Antibody edits against the Apple domain of human plasma kallikrein

The binder, an antibody Fv, covers a patch of strands and loops on the Apple domain of human plasma kallikrein, where nonpolar and aromatic side chains mix with charged ones.

Target sequence: CHSKIYPGVDFGGEELNVTFVKGVNVCQETCTKMIRCQFFTYSLLPEDCKEEKCKCFLRLSMDGSPTRIAYGTQGSSGYSLRLC

Starting binder: VH: EVQLLESGGGLVQPGGSLRLSCAASGFTVYRSFMSWVRQAPGKGLEWVSSITNIAGVTYYADSVKGRFTISRDNSKNTLYLQMNSLRAEDTAVYYCARHHVAFDEGKKNKGVWGQGTTVTVSS VL: QAVLTQPASLSASPGASASLTCTLRSGISVGEYIIYWYQQKPGSPPQYLLRYFSELMKQQGSGVPSRFSGSKDASANAGILLISGLQSEDEADYYCMIPHENSRVFGGGTKLTVL

Co-folded model of the target and the binder:
């Protein structure tokens, strides 16, 4: 399964959890392992990062698609690999 | 072939209850995002309730919250809507629907609607 | 104020184009939403047509002709469904929808007449 990462995009939805992880691919893996997580945003904003890790926002919606999308953000978004 | 078939509609008095069923074929309800959407006579579409794939997280419109319950039976591949404390304004055709999910998955995630089942709540 | 507003009716000639609008209320921006479109013919259930966020994030429904397309008009705060090369079978009710605040919000629908 080949899953796309969308740079510069914030996928909005219902918040399940926020965790600090080392890279966007780890953020995607975290979402994939969490049964309720449908999509995520990995933020690269300075205030969202500590040392080598940045916030991974784990989210869902009622149909698995983001309820809001913002362009021009500092970070990347993608889907749970279970959607493959 | 992907199909949805609703049943269980009918005439009921205010305050009564009905359970709608939506039998699915050609795909698995457990792995799908499913909804109930209703349409009052001569009116537009109104979302009623949804259930997510796998985890089964449920959502309800404010107008039905506390009165309606969405559920599924994975062994029967069937979606349900339990409707309690029915009101005249619940009179509508009720559609069962499967939704598309990701843009880039490339899979056949065809949105599918059933033919609908009619609920009439006479006052 | 309704979240989504659609004109009640629209008429266009065969072979022409029709531009159906779905206007979001003030306080929310069309640029942040995926706009879903559905067609409903008399006596039939709705059918999914397409969804549009941007040219890079859009999806055509299975079997939906390419003459149906989505776009947005940021200055009008509206989603747009364009139907080019209108045919008589395009006469139907058209609904837009956005997922909003843990709900699925439909517009009131536009009845398209092909004259």

All structures and binding outcomes here come from computation, not measurement. Binder residues are marked HC (heavy chain) or LC (light chain), and unmarked residues are the target's. Numbering is sequential along each chain. Each candidate is compared with the parent sequence, the best design so far.

1. Problem: This candidate has alanine in place of HC Phe33, valine in place of HC Ser50 and isoleucine in place of HC Phe103. The CDR-H1 phenylalanine contacts Gln38, Met62, Asp63, Gly64 and Leu83, the serine meets Met62, and HC Phe103 grazes Tyr79. Is the predicted effect on affinity positive, negative, or null? Solution: Negative, so the parent sequence stays. No reliable bound arrangement emerges, and losing the CDR-H1 ring is only one possible cause.

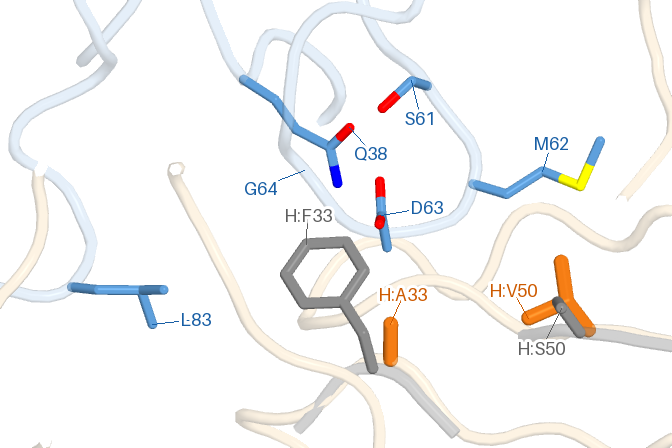
Alanine in place of HC Phe33 and valine in place of HC Ser50 near Gln38 and Met62, with old side chains gray, new ones orange and target residues blue. Only one of the repeated predictions is pictured each time, with dashes for its possible hydrogen bonds; the text counts only contacts that most of the models share.

2. Problem: HC Arg31 in CDR-H1 has no stable contact, while HC Val101 in CDR-H3 touches Leu83. Does lysine in place of HC Arg31, with proline in place of HC Val101, strengthen the modelled hold? Solution: No, predicted binding stays roughly where it was, and neither is kept. Lysine reaches Leu83, while proline meets Gly64 and forms a backbone hydrogen bond to Ser65. Extra contacts apparently need not bring a gain.

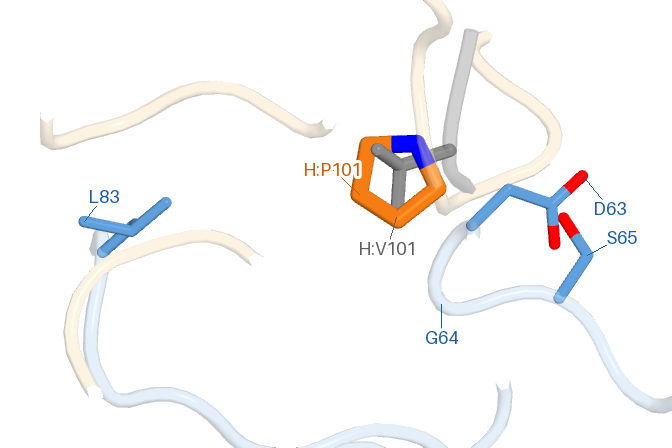
Proline in place of HC Val101, with Gly64, Ser65 and Leu83.

3. Problem: Say we put asparagine in place of HC Gly106, which lacks steady contacts, and alanine in place of LC Arg104, which touches Met62 and salt-bridges Asp63 from CDR-L3. Gain, loss, or no real change in predicted binding? Solution: No real change, and neither is kept. Alanine still meets Met62, and asparagine finds no partner. The salt bridge may be dispensable, or offset by new CDR-H3 contacts with His2.

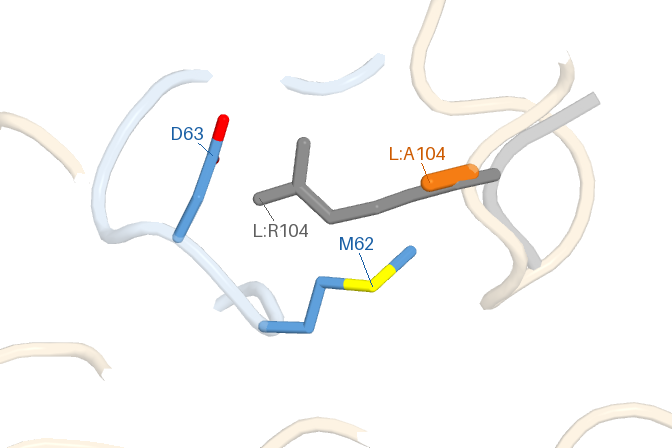
Alanine in place of LC Arg104, with Met62 and Asp63.

4. Problem: Starting from those same contacts, what verdict would you give asparagine in place of HC Gly106 with lysine in place of LC Arg104? Solution: Neutral; computed binding is flat, and the parent sequence stands. Lysine touches Met62 and Asp63 without a salt bridge, again suggesting that the bridge is optional.

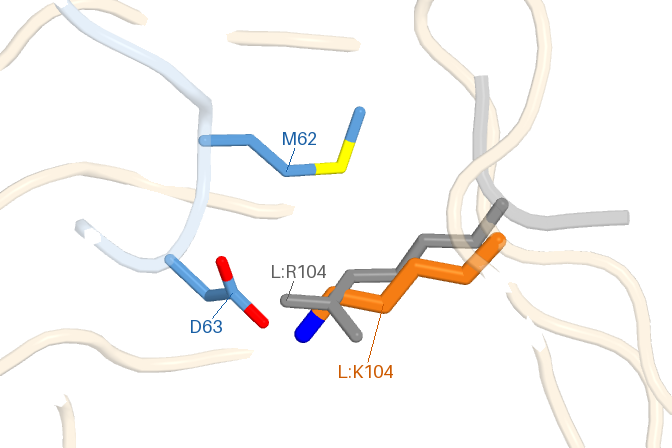
Lysine in place of LC Arg104, beside Met62 and Asp63.

5. Problem: HC Phe33 lies against the loop around Asp63, and LC Pro99 in CDR-L3 touches Thr67. What's the verdict on lysine in place of HC Phe33 with glutamate in place of LC Pro99? Solution: Unfavourable, with far weaker predicted binding, so both are discarded. The complex cannot be modelled with confidence. Burying charges where nonpolar rings sat is plausibly costly.

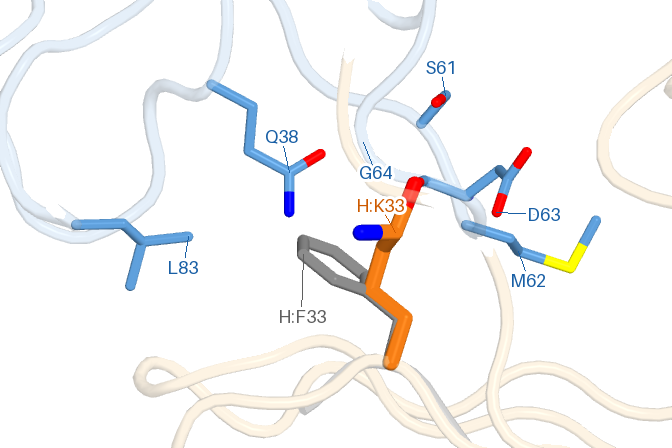
Lysine in place of HC Phe33, with Gln38, Asp63 and Gly64.

6. Problem: In CDR-H3, HC Val101 touches Leu83 and HC Ala102 touches Tyr79. Quick check on proline in place of HC Val101 with phenylalanine in place of HC Ala102: predicted gain, loss, or wash? Solution: Gain, and both enter the parent sequence. Proline repeats its Gly64 and Ser65 contacts, while phenylalanine spans His2, Tyr79 and Leu83. Since proline brought no gain in candidate 2, the ring's broader packing may matter, although it is not tested alone.

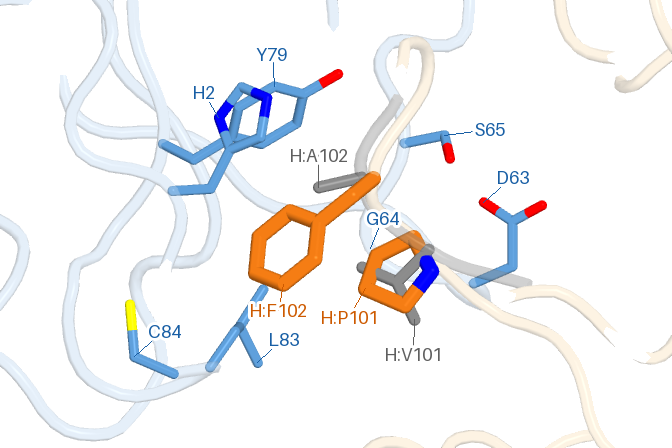
Proline in place of HC Val101 and phenylalanine in place of HC Ala102, with His2, Ser65, Tyr79 and Leu83.

7. Problem: HC Ile54 in CDR-H2 contacts Ile35 and Arg82, and LC Tyr33 in CDR-L1 brushes Thr67 and Arg68. Is the predicted effect of leucine in place of each positive, negative, or null? Solution: Positive, and both carry forward. HC Leu54 keeps those partners and adds Leu83, while LC Leu33 remains peripheral. Leucine's different branching may fit the nonpolar patch better, but either edit could contribute.

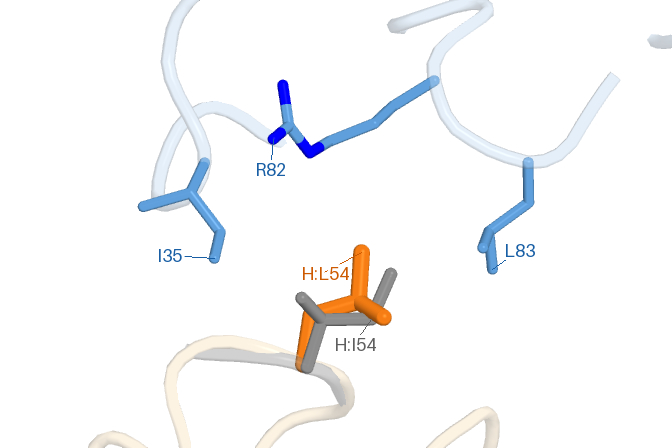
Leucine in place of HC Ile54, with Ile35, Arg82 and Leu83.

8. Problem: HC Arg31 now touches Leu83, and HC Leu54 meets Ile35, Arg82 and Leu83. Does asparagine in place of HC Arg31, with aspartate in place of HC Leu54, strengthen the modelled hold? Solution: No, predicted binding stays about level, and neither is kept. Both positions lose Leu83, but aspartate retains Ile35 and salt-bridges Arg82. Charge pairing may compensate for lost packing.

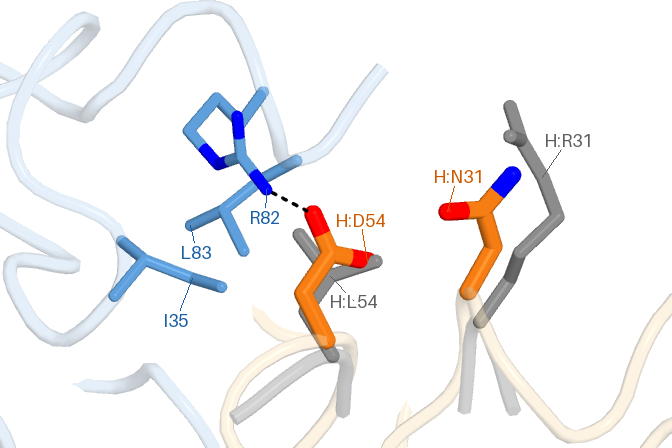
Aspartate in place of HC Leu54 and asparagine in place of HC Arg31, with Ile35, Arg82 and Leu83.

9. Problem: Say we put arginine in place of HC Phe33 and leucine in place of LC Glu32. The ring contacts Gln38, Met62, Asp63 and Gly64; the glutamate salt-bridges Arg68 and shares a backbone hydrogen bond with Ile69. Gain, loss, or no real change in predicted binding? Solution: A large loss, so both are dropped. Arginine hydrogen-bonds to Asp63's backbone but loses Gln38 and Met62. Leucine keeps the backbone bond but cannot form the salt bridge. Either loss could be responsible.

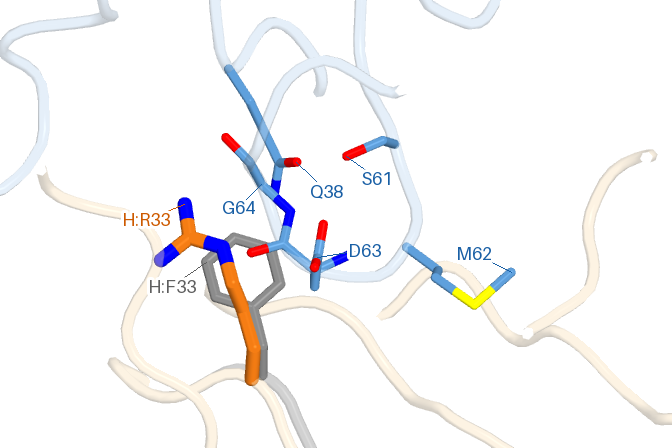
Arginine in place of HC Phe33, with Gln38, Met62 and Asp63.

10. Problem: In CDR-H3, HC His99 touches Asp63, while HC Gly111 has no regular target partner. What verdict would you give lysine in place of HC His99 with aspartate in place of HC Gly111? Solution: Favourable; predicted binding goes up, and both are kept. Lysine still touches Asp63, and aspartate makes no steady contact. A positive charge may suit this acidic neighbour, but no salt bridge appears, and the contacts leave the gain unexplained.

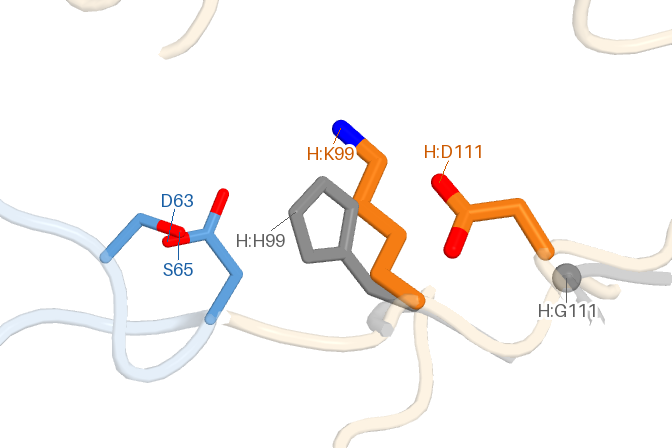
Lysine in place of HC His99 and aspartate in place of HC Gly111, with Asp63 and Ser65.

11. Problem: LC Tyr36 skims Asp63 and Ser65, and LC Ser103 skims Met62. Quick check on glutamine in place of LC Tyr36 with phenylalanine in place of LC Ser103: predicted gain, loss, or wash? Solution: A slight loss, and the parent sequence stays. Glutamine only brushes Asp63, and phenylalanine only brushes Met62. HC Phe103 loses Ile69 while other contacts form, so no clear cause emerges.

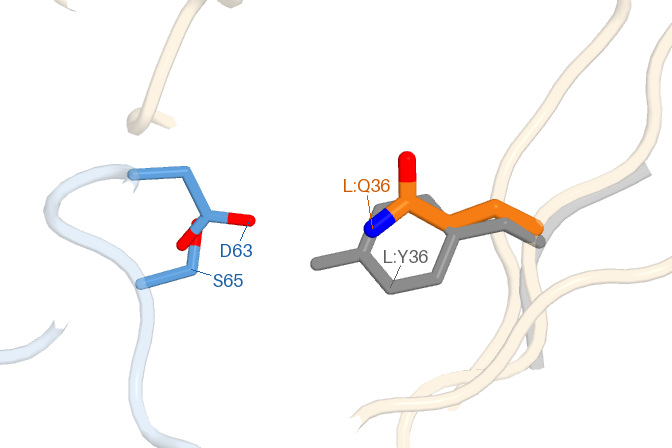
Glutamine in place of LC Tyr36, near Asp63 and Ser65.

12. Problem: HC Phe102 spans His2, Tyr79 and Leu83, while LC Leu33 grazes Thr67 and Arg68. With glycine in place of HC Phe102 and tyrosine in place of LC Leu33, is the prediction a gain, loss, or wash? Solution: Loss, and neither is kept. Tyrosine rests against Arg68, but glycine scarcely reaches Ser65 and Tyr79, and HC Pro101 loses its hydrogen bond. Removing the ring probably sacrifices packing and loosens the loop, though the tyrosine also reverses an edit from candidate 7.

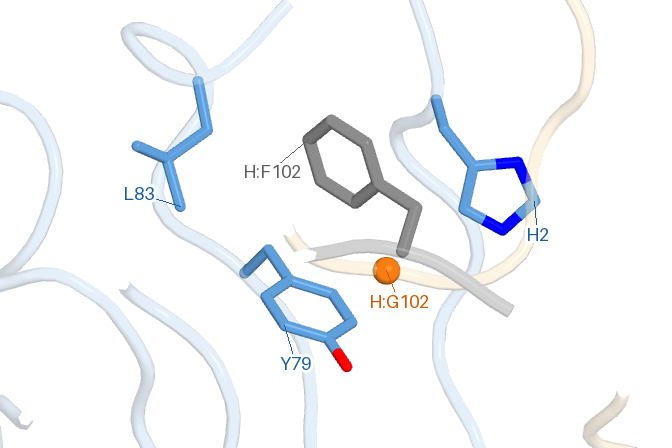
Glycine in place of HC Phe102, with His2, Tyr79 and Leu83.

13. Problem: HC Tyr59 in CDR-H2 hydrogen-bonds to Glu14 and touches Met62; LC Pro99 touches Thr67. Is the predicted effect of isoleucine in place of HC Tyr59, with tyrosine in place of LC Pro99, positive, negative, or null? Solution: Strongly negative, so both are discarded. Isoleucine keeps Met62 but has no hydroxyl for Glu14. The new tyrosine contacts Met62 and Thr67 and hydrogen-bonds to Asp63. The lost bond, or crowding by the larger ring, may outweigh these additions.

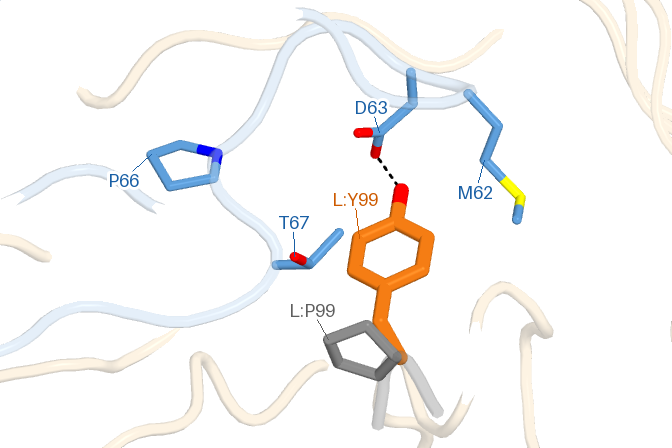
Tyrosine in place of LC Pro99, with Met62, Asp63 and Thr67.

14. Problem: This candidate has lysine in place of HC Arg31, aspartate in place of HC Gly106 and asparagine in place of LC Phe53. The arginine grazes Arg82 and Cys84, the glycine lacks steady contacts, and the CDR-L2 phenylalanine touches Ile69. Do these edits strengthen the modelled hold? Solution: Yes, slightly, and all carry forward. Lysine meets Leu83, aspartate finds no partner, and asparagine keeps Ile69 while hydrogen-bonding to Tyr71. That polar pairing may help, but its share is not isolated.

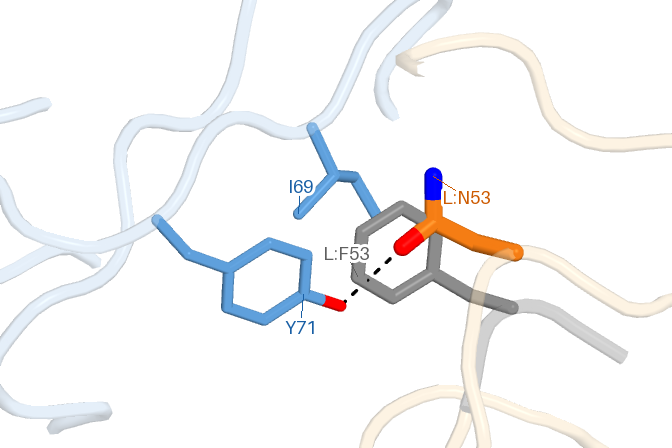
Asparagine in place of LC Phe53, with Ile69 and Tyr71.

15. Problem: Say we put asparagine in place of LC Arg51, a framework residue brushing Ser65, and serine in place of LC Pro99, which touches Thr67. Gain, loss, or no real change in predicted binding? Solution: No real change, and neither is kept. Asparagine has no steady contact, and serine retains Thr67, suggesting that a small residue suffices there. LC Glu32 loses its Arg68 salt bridge without evident net cost.

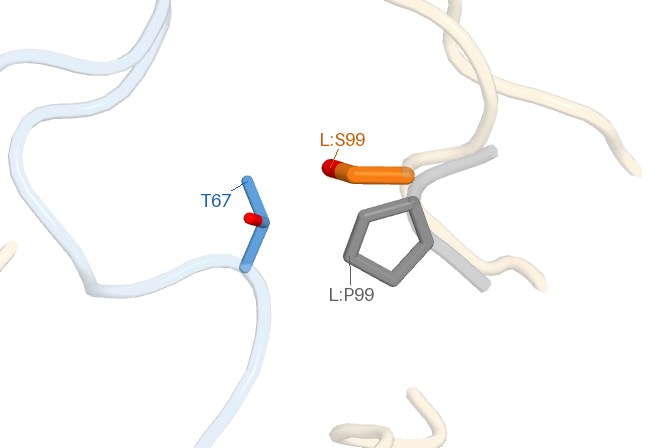
Serine in place of LC Pro99, beside Thr67.

The best design is candidate 14, which also inherits the edits of candidates 6, 7 and 10. It is predicted to bind far better than the start, with a confidently modelled interface.

Final binder: VH: EVQLLESGGGLVQPGGSLRLSCAASGFTVYKSFMSWVRQAPGKGLEWVSSITNLAGVTYYADSVKGRFTISRDNSKNTLYLQMNSLRAEDTAVYYCARKHPFFDEDKKNKDVWGQGTTVTVSS VL: QAVLTQPASLSASPGASASLTCTLRSGISVGELIIYWYQQKPGSPPQYLLRYNSELMKQQGSGVPSRFSGSKDASANAGILLISGLQSEDEADYYCMIPHENSRVFGGGTKLTVL

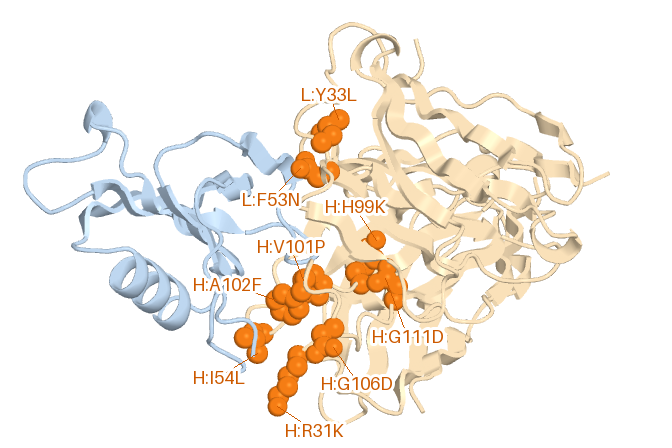
The whole final complex, with the target pale blue, the binder pale orange and side chains that differ from the start as orange spheres.

The predictions favour a binder that surrounds the target's loop from Met62 to Ser65. HC Phe33 supplies an aromatic ring against Gln38, Asp63 and Gly64. HC Trp47, HC Ser50, HC Thr52 and HC Tyr59 gather around Met62, with the tyrosine also bonding to Glu14. HC Lys99 sits by Asp63, and HC Pro101 bonds to Ser65 through its backbone.

Around this centre, they favour an aromatic residue at HC 102 for His2 and Tyr79, and leucine at HC 54 near Ile35 and Arg82, where aspartate also appears tolerated. Polar LC Asn53 and LC Ser54 pair with Tyr71, LC Glu32 faces Arg68, and a small residue at LC 99 suits Thr67. LC 104 appears not to need arginine.

The changes to avoid are alanine or a positive charge at HC 33, glycine at HC 102, loss of the HC 59 tyrosine, and glutamate or a bulky ring at LC 99. Each came with other edits, so these cautions remain inferences.